# Substitutions in a minibinder against a bacterial GNAT acetyltransferase

The target is a bacterial acetyltransferase of the GNAT family.

Target sequence: MNKISMRRAQPSDVPALMDLLRQVNEVHFRGRPDLFRRATKYSADDVSATMSDDDRPIFVATDGSRVLAHIFCQVRDYRPNPLLQDIKTLYIDDVCVSDTTRGMGIGRIAMDWIFDWARSEGFYNVTLGVWECNPGARAFYEAVGMQVQETVMEKILR

Starting binder sequence: MERLLRELRRLLAELEENADTPAFPQILVEANMVVLEIQEIESREGRRGGGSAEFIREFARVKKGVRAFIRR

In silico complex, binder last:
């Protein structure tokens, strides 16, 4: 059994990252086709351009030969801010675990790692948004110890 | 998004012009609020065209300089 490790994404990972972006989009499209198109959040060019940006780190979980998961991050530095304390937040913009690795615990390994990494980098917290049309993701984040910070309410007007 | 990028560009120029004036701290807060708004839009809608990154990196350099000075 190959060891699972976490590292920064590299340009050679782009094809795998695009596959994972398509995978997560399919979940959202199936749940809310009124809101989501079948697409990817980022183009391959956007992903490539981001890899050297330390304010938008991309991490991958790998077994040495395959990309099994990705975490797209965004550094949100609230310093200075008139309302919020002097903190910085690691915002998780997108998380996807390959559906071919179901049951291997990759998601927990990746999330535990990113929490430790963020702590070592001086982040106050890690936050993300989860769509209600993906209830499995919400349950997963709660299981790894995340709590609701805020809720966005929706009234659909036809 | 174009409006926010124009605003950030303007604020970066004002930070340079006001580097040693009493207006600098308020301009810094305004620029940071614009960056945070850009980041929220990108996380919801994705990044198309990539134009925000250069300005956000420029502002990050400004903030890094301010913090290094304070730590002396």
């Amino acid at each position: 059994m190959n060891k699972i490790s976490m590292r920064r994404a590299q340009p050679s990972d782009v094809p795998a990252l695009m596959d994972l972006l398509r995978q997560v989009n399919e979940v959202h499209f199936r749940g809310r086709p009124d809101l989501f198109r079948r697409a990817t959040k980022y183009s391959a060019d956007d992903v490539s351009a981001t890899m050297s940006d330390d304010d938008r780190p991309i991490f991958v979980a790998t077994d040495g030969s395959r990309v099994l998961a990705h975490i797209f991050c965004q550094v949100r530095d609230y310093r200075p801010n008139p309302l919020l304390q002097d903190i910085k937040t690691l915002y998780i913009d997108d998380v996807c675990v390959s559906d071919t690795t179901r049951g291997m615990g990759i998601g927990r390994i990746a999330m535990d790692w990113i929490f430790d990494w963020a702590r070592s980098e001086g982040f106050y917290n890690v936050t993300l948004g989860v769509w209600e049309c993906n209830p499995g993701a919400r349950a997963f984040y709660e299981a790894v110890g995340m709590q609701v910070q805020e809720t966005v309410m929706e009234k659909i007007l036809r | 998004m174009e409006r926010l990028l124009r605003e950030l560009r303007r604020l970066l120029a004002e930070l340079e012009e006001n580097a040693d004036t009493p207006a600098f701290p308020q301009i810094l807060v305004e620029a940071n609020m614009v960056v945070l708004e850009i980041q929220e839009i990108e996380s919801r809608e994705g990044r198309r065209g990539g134009g925000s990154a250069e300005f956000i990196r420029e502002f990050a350099r400004v903030k890094k300089g301010v913090r290094a000075f304070i730590r002396r």

The structures and binding outcomes here all come from prediction, not measurement.

1. We begin with the starting sequence as our baseline and make K63Q+R67L in the binder's third helix. Predicted binding is weaker. In the baseline, both residues form salt bridges with target D77, and K63 also hydrogen bonds to the target backbone at D77 and R79. Glutamine and leucine carry no charge, so losing those bridges is a plausible cause, though we cannot separate the two substitutions.

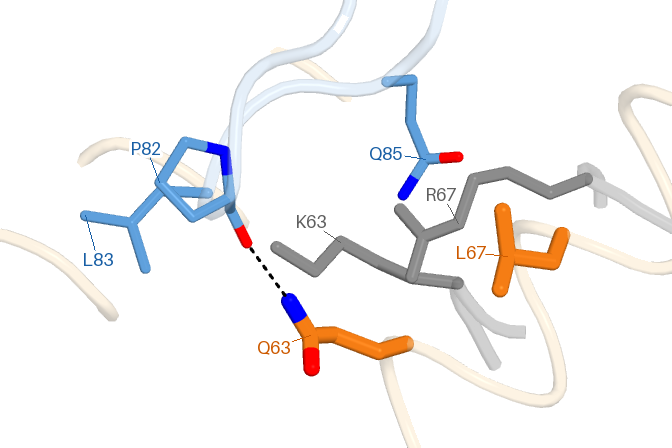
K63Q+R67L near target P82, L83 and Q85, with old side chains in gray, new ones in orange and target residues in blue. In every panel, a dashed line is a polar contact in that particular model; the discussion ignores those that don't recur across predictions.

2. I70R, near the end of the third helix, is predicted to weaken binding. I70 has no consistent partner on the target in the baseline, and the arginine design cannot be placed reliably. The contacts leave this result unexplained.

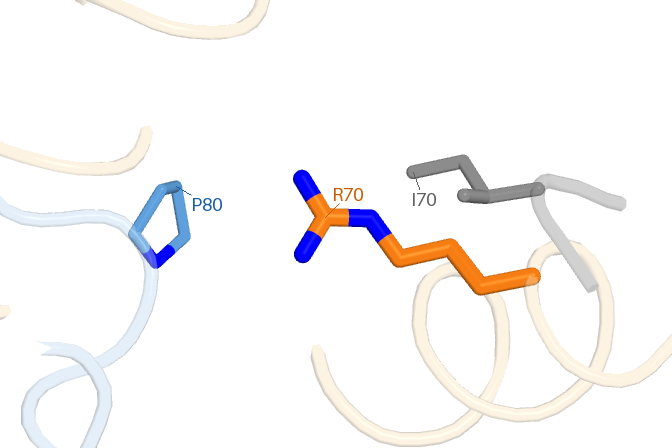
I70R, shown with target P80.

3. In the second helix, N32Q+Q39M gives weaker predicted binding. Binder N32 hydrogen bonds to the target backbone at D77 and P80, while Q39 lies against target Q74 and hydrogen bonds to the backbone of V75. The first substitution moves an amide one carbon farther out, and the second removes an amide altogether. Either could upset these bonds, but the new binding position is too uncertain to tell us.

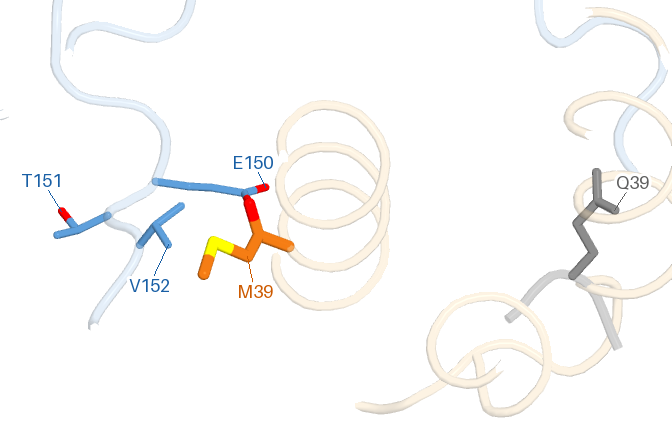
The Q39M substitution, with target E150, T151 and V152.

4. S52L+R67D pairs a substitution in the loop before the third helix with one in the helix itself, and predicted binding weakens. Leucine cannot supply the hydrogen bond from binder S52 to target R56. Aspartate at 67 puts a negative charge where arginine pairs with target D77. Both are reasonable suspects, and no dependable model of the new complex settles the matter.

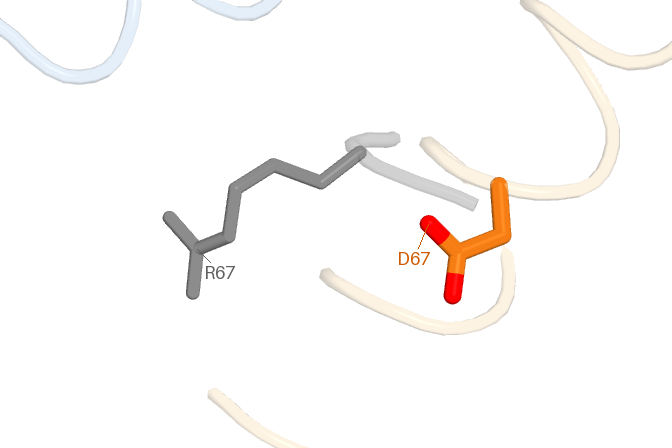
The R67D substitution, with no target residue close enough to draw.

5. With S52E alone, predicted binding is weaker. You might expect glutamate to turn the serine's hydrogen bond with target R56 into a salt bridge, but no convincing arrangement emerges. Perhaps the longer side chain fits this loop poorly, despite its complementary charge.

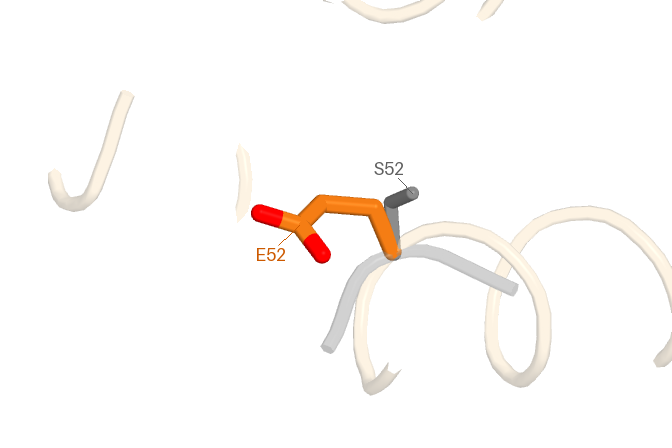
S52E, with no target residue within drawing range.

6. Back in the second helix, N32M+Q39E is predicted to weaken binding. Methionine lacks the amide with which binder N32 reaches the target backbone. Glutamate keeps the shape of Q39, but its charged side chain cannot donate a hydrogen bond to a backbone carbonyl. Lost backbone bonding may be the cause, although this design's placement is uncertain.

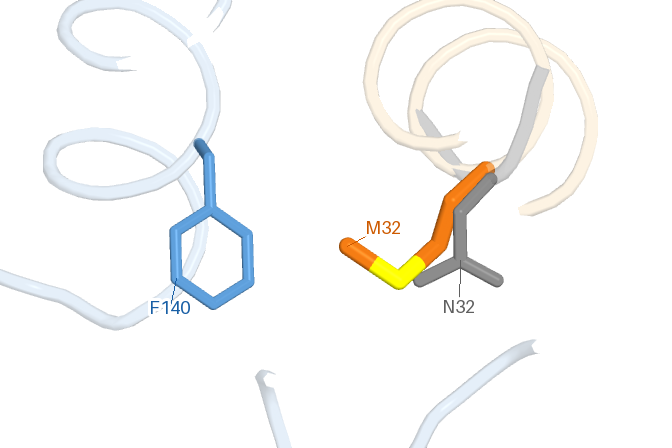
The N32M substitution, shown with target F140.

7. S52Y+A53Q, where the loop joins the third helix, leaves predicted binding weaker. Binder S52 hydrogen bonds to target R56, and A53 only grazes target D53 and R56. Both replacements are larger, so crowding is possible, but we have no trustworthy new contacts to confirm it.

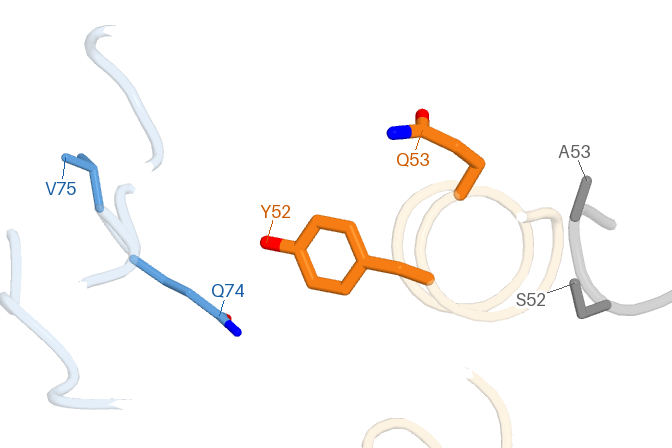
S52Y+A53Q, with target Q74 and V75.

8. Q39L changes a single position in the second helix and is predicted to weaken binding. Leucine could in principle rest against target Q74, but its side chain cannot hydrogen bond to the backbone of V75, and the design finds no clear position. Together with the methionine and glutamate designs, this suggests that the glutamine amide matters.

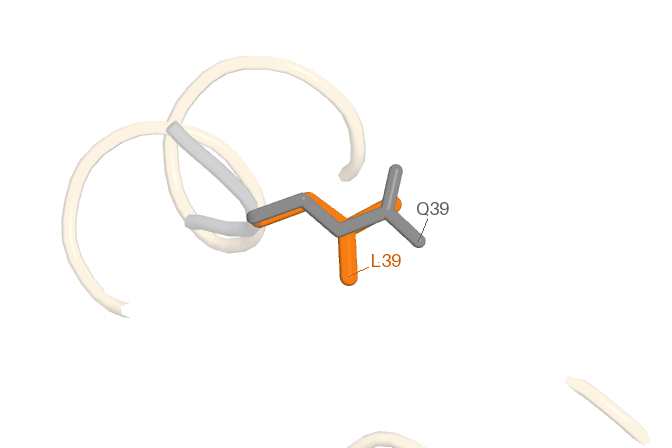
Q39L, with no target residue near enough to show.

9. Predicted binding is also weaker for N32L. Leucine is close to asparagine in size and branching, yet offers no polar group to the target backbone at D77 and P80. The new contacts are unresolved, but all three replacements tried here fit the idea that this position favors a short amide.

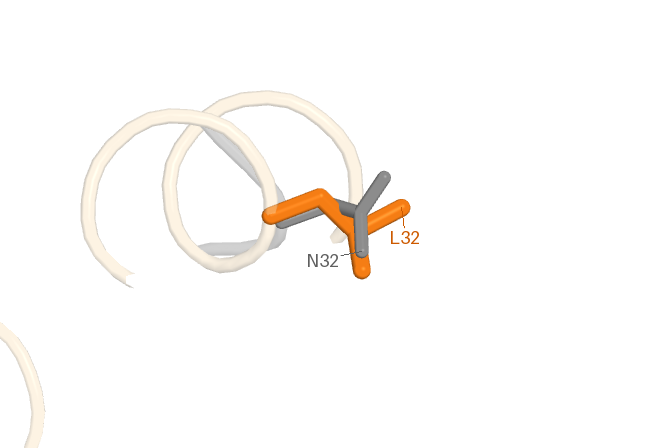
N32L, with no target residue close enough to include.

10. R47D reverses a charge in the loop, and predicted binding is much stronger. Binder R47 rests against target Y42 and hydrogen bonds to T50, but it also sits near the positive target R56. Removing that repulsion may help, even though D47 now lies near a like charge, target D46. The whole binder shifts: its A53 settles against target D45, and its I56 against D46 and A49. In exchange, binder N32 loses its contacts with P80, and K63 loses its salt bridge to D77. The gain may therefore come from the new seating as much as from the loop itself. This design becomes the baseline.

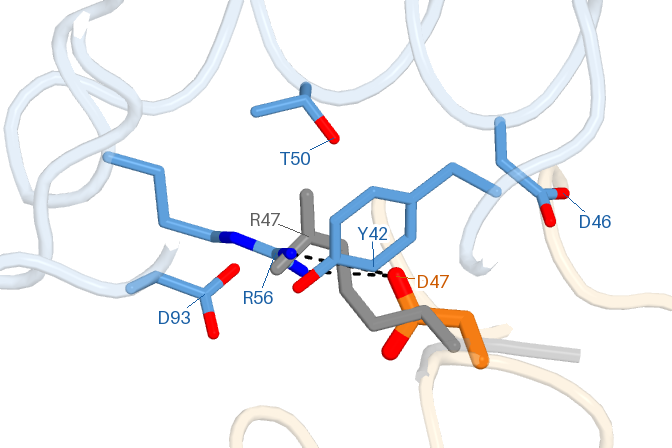
R47D among target Y42, D46, T50, R56 and D93.

11. R67K, in the third helix, leaves predicted binding about the same. In the shifted binder, R67 forms a salt bridge with target D55 and a hydrogen bond to the backbone of V75. Lysine gives up the hydrogen bond but lies against D55 and keeps the bridge, while binder N32 regains its bond to the backbone of P80. Either positive side chain seems adequate, and the baseline keeps R67.

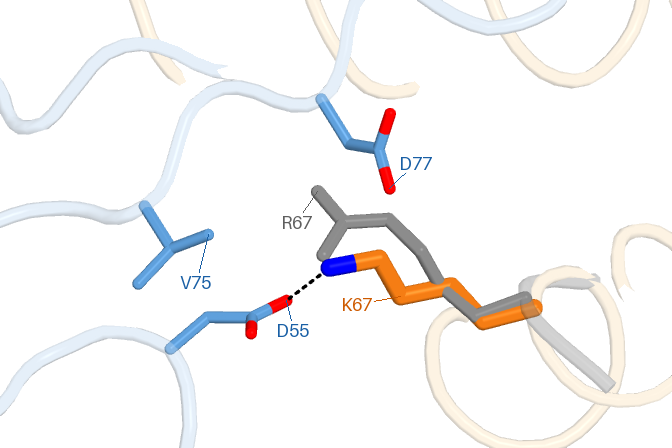
R67K, with target D55, V75 and D77.

12. A60Y, in the middle of the third helix, is predicted to weaken binding greatly. The methyl group of binder A60 sits directly against target D53. With tyrosine, the binder has no well-defined position, possibly because the ring holds the helix away from the target.

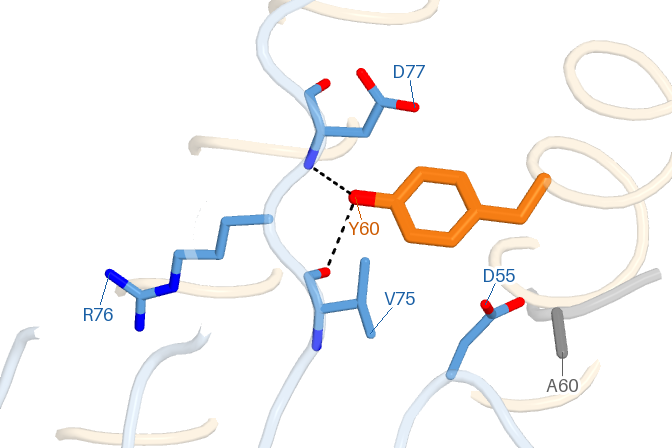
A60Y, shown with target D55, V75, R76 and D77.

13. At the same position, A60D makes predicted binding much weaker. It puts a carboxylate where alanine meets target D53, and no reliable complex results. Repulsion may contribute, but since uncharged tyrosine also does badly, limited room is the simpler shared explanation.

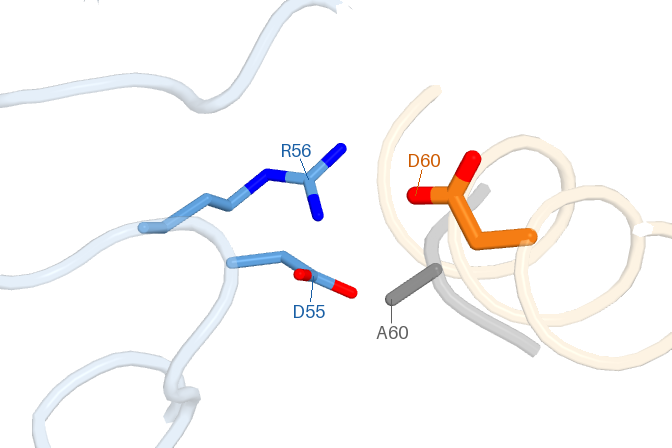
A60D, with target D55 and R56.

14. For A60L+I70R, both in the third helix, predicted binding is far weaker. Leucine adds bulk where binder A60 meets target D53. Arginine replaces an isoleucine that, in this baseline, rests against target R79 and P80, so it could bring two positive charges together. The new arrangement is uncertain, and either substitution could be responsible.

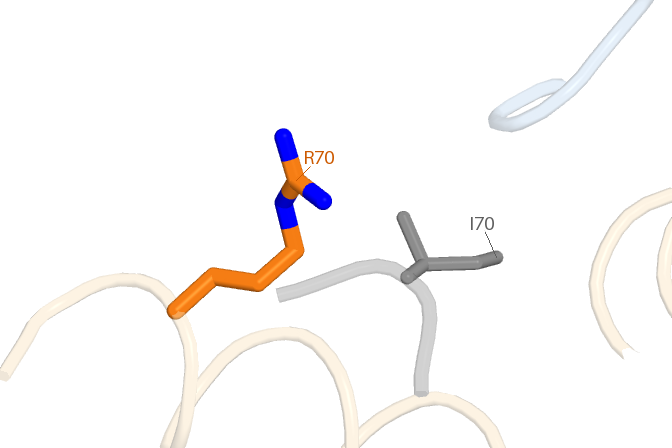
The I70R substitution, with no target residue near enough to draw.

15. L28I, in the second helix, is predicted to weaken binding sharply. Binder L28 lies against the ring of target P80, whereas the isoleucine design cannot be positioned with confidence. Moving the branch closer to the backbone might disturb the packing or the helix, but the contacts do not account for so large an effect.

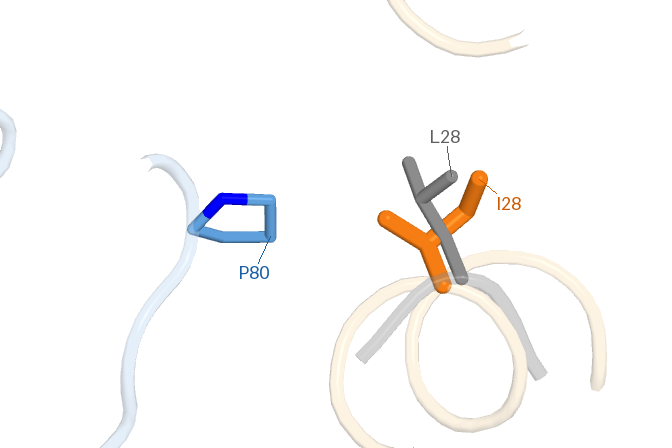
L28I beside target P80.

16. E42Q, toward the end of the second helix, is predicted to strengthen binding. Binder E42 has a salt bridge to target R56 and a hydrogen bond to Q74, while glutamine only brushes those residues and target K41 and Y42. Elsewhere, binder N32 recovers its hydrogen bond to the backbone of P80. That bond also returns with R67K, without a gain, so the contacts do not fully explain the result. One possibility is that removing a negative charge near binder D47 helps. We carry E42Q into the baseline alongside R47D.

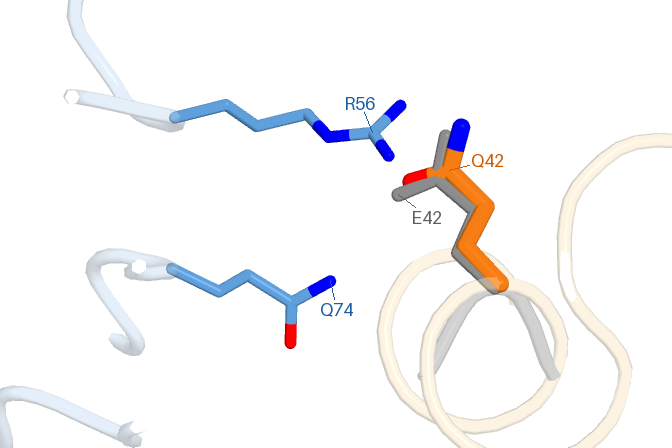
E42Q, with target R56 and Q74.

17. D47S+R71D alters the loop and the end of the third helix, and predicted binding is stronger. In the current baseline, binder D47 forms a salt bridge with target R56 and touches Y42, but it also presses against the negative D46. Serine gives up the bridge, stays against Y42, and hydrogen bonds to D46 and to the backbone of target S43. Its own backbone bonds to that of target K41. At position 71, arginine has no steady partner, and aspartate makes only glancing contact with target R79. Trading repulsion for hydrogen bonds in the loop is an appealing explanation, but neither substitution is tested alone. Both enter the baseline.

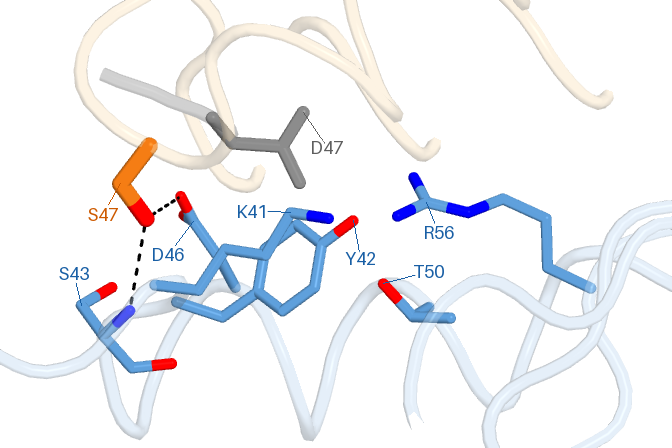
The D47S substitution among target K41, Y42, S43, D46, T50 and R56.

18. With L28F in the second helix, predicted binding is essentially unchanged. Phenylalanine covers target P80, as leucine does. Farther away, binder R67 switches its salt bridge from target D55 to D77 and gains a hydrogen bond to the backbone of R79, while approaching that residue's positive charge. Tolerance of a ring suggests that isoleucine's problem is its shape, although the two designs start from different baselines. We keep L28.

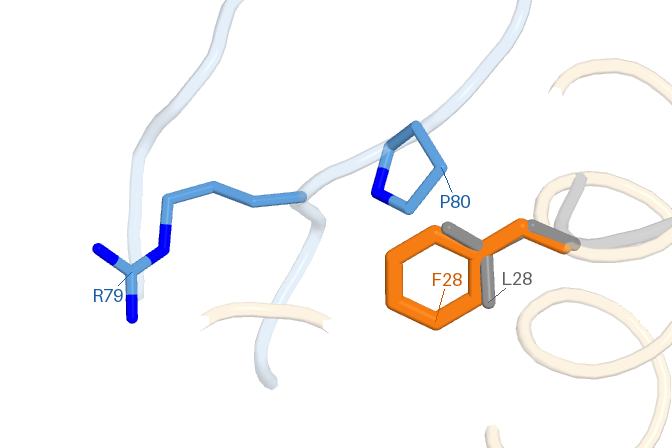
L28F, with target R79 and P80.

19. S47T adds a methyl group in the loop and makes little difference to predicted binding. Threonine preserves the backbone bond with target K41 and the hydrogen bond to D46. The contacts with target Y42 and S43 drop away, while binder S52 gains a hydrogen bond to D46. Either small hydroxyl side chain appears to suit this site, and the baseline retains S47.

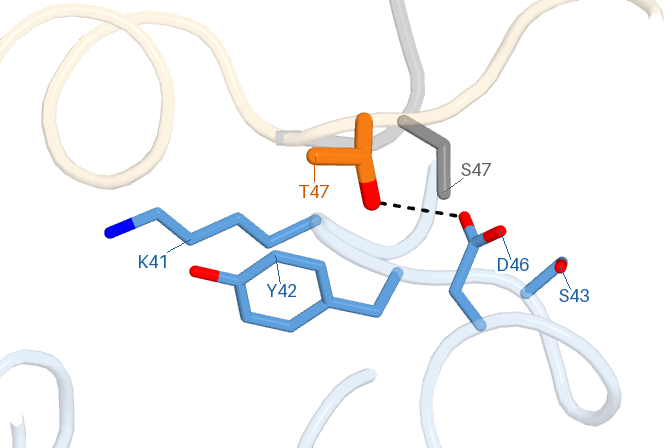
S47T, with target K41, Y42, S43 and D46.

The best design overall is design 17, which differs from the start by E42Q+R47S+R71D. Its predicted binding is much stronger than that of the starting binder, and its interface is modelled with confidence.

Final binder sequence: MERLLRELRRLLAELEENADTPAFPQILVEANMVVLEIQEIQSREGSRGGGSAEFIREFARVKKGVRAFIDR

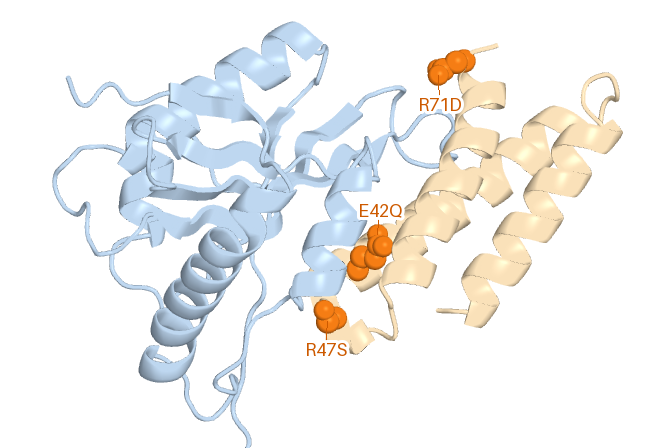
The whole final complex, with the target in pale blue, the binder in pale orange and the side chains that differ from the start as orange spheres.

So what does this target want from a binder? Along the second helix, the predictions favor nonpolar side chains against the target's proline-containing loop: binder L28, V29 and M33 cover P80 and P82, and L36 lies against R76 and Y78. Position 28 accepts leucine or phenylalanine, while isoleucine is disfavored. The amides of binder N32 and Q39 reach the target backbone and appear worth preserving. Binder E40 and S43 engage target R76 in the final model, though neither is varied, and position 42 favors neutral glutamine over glutamate.

In the loop, the predictions favor serine or threonine at binder position 47, able to hydrogen bond to target D46, and disfavor arginine there, close to target R56. Every design with a larger residue in place of binder S52 has weaker predicted binding, although all are made before the binder shifts.

Along the third helix, binder A53, I56 and R57 rest on the target helix bearing D45, D46 and A49, and I70 meets target R79 and P80. Positive side chains at binder positions 63 and 67 complement the acidic patch of target D53 and D55, with lysine or arginine serving at 67. At position 60, directly against target D53, the predictions favor keeping alanine and avoiding anything bulky or acidic.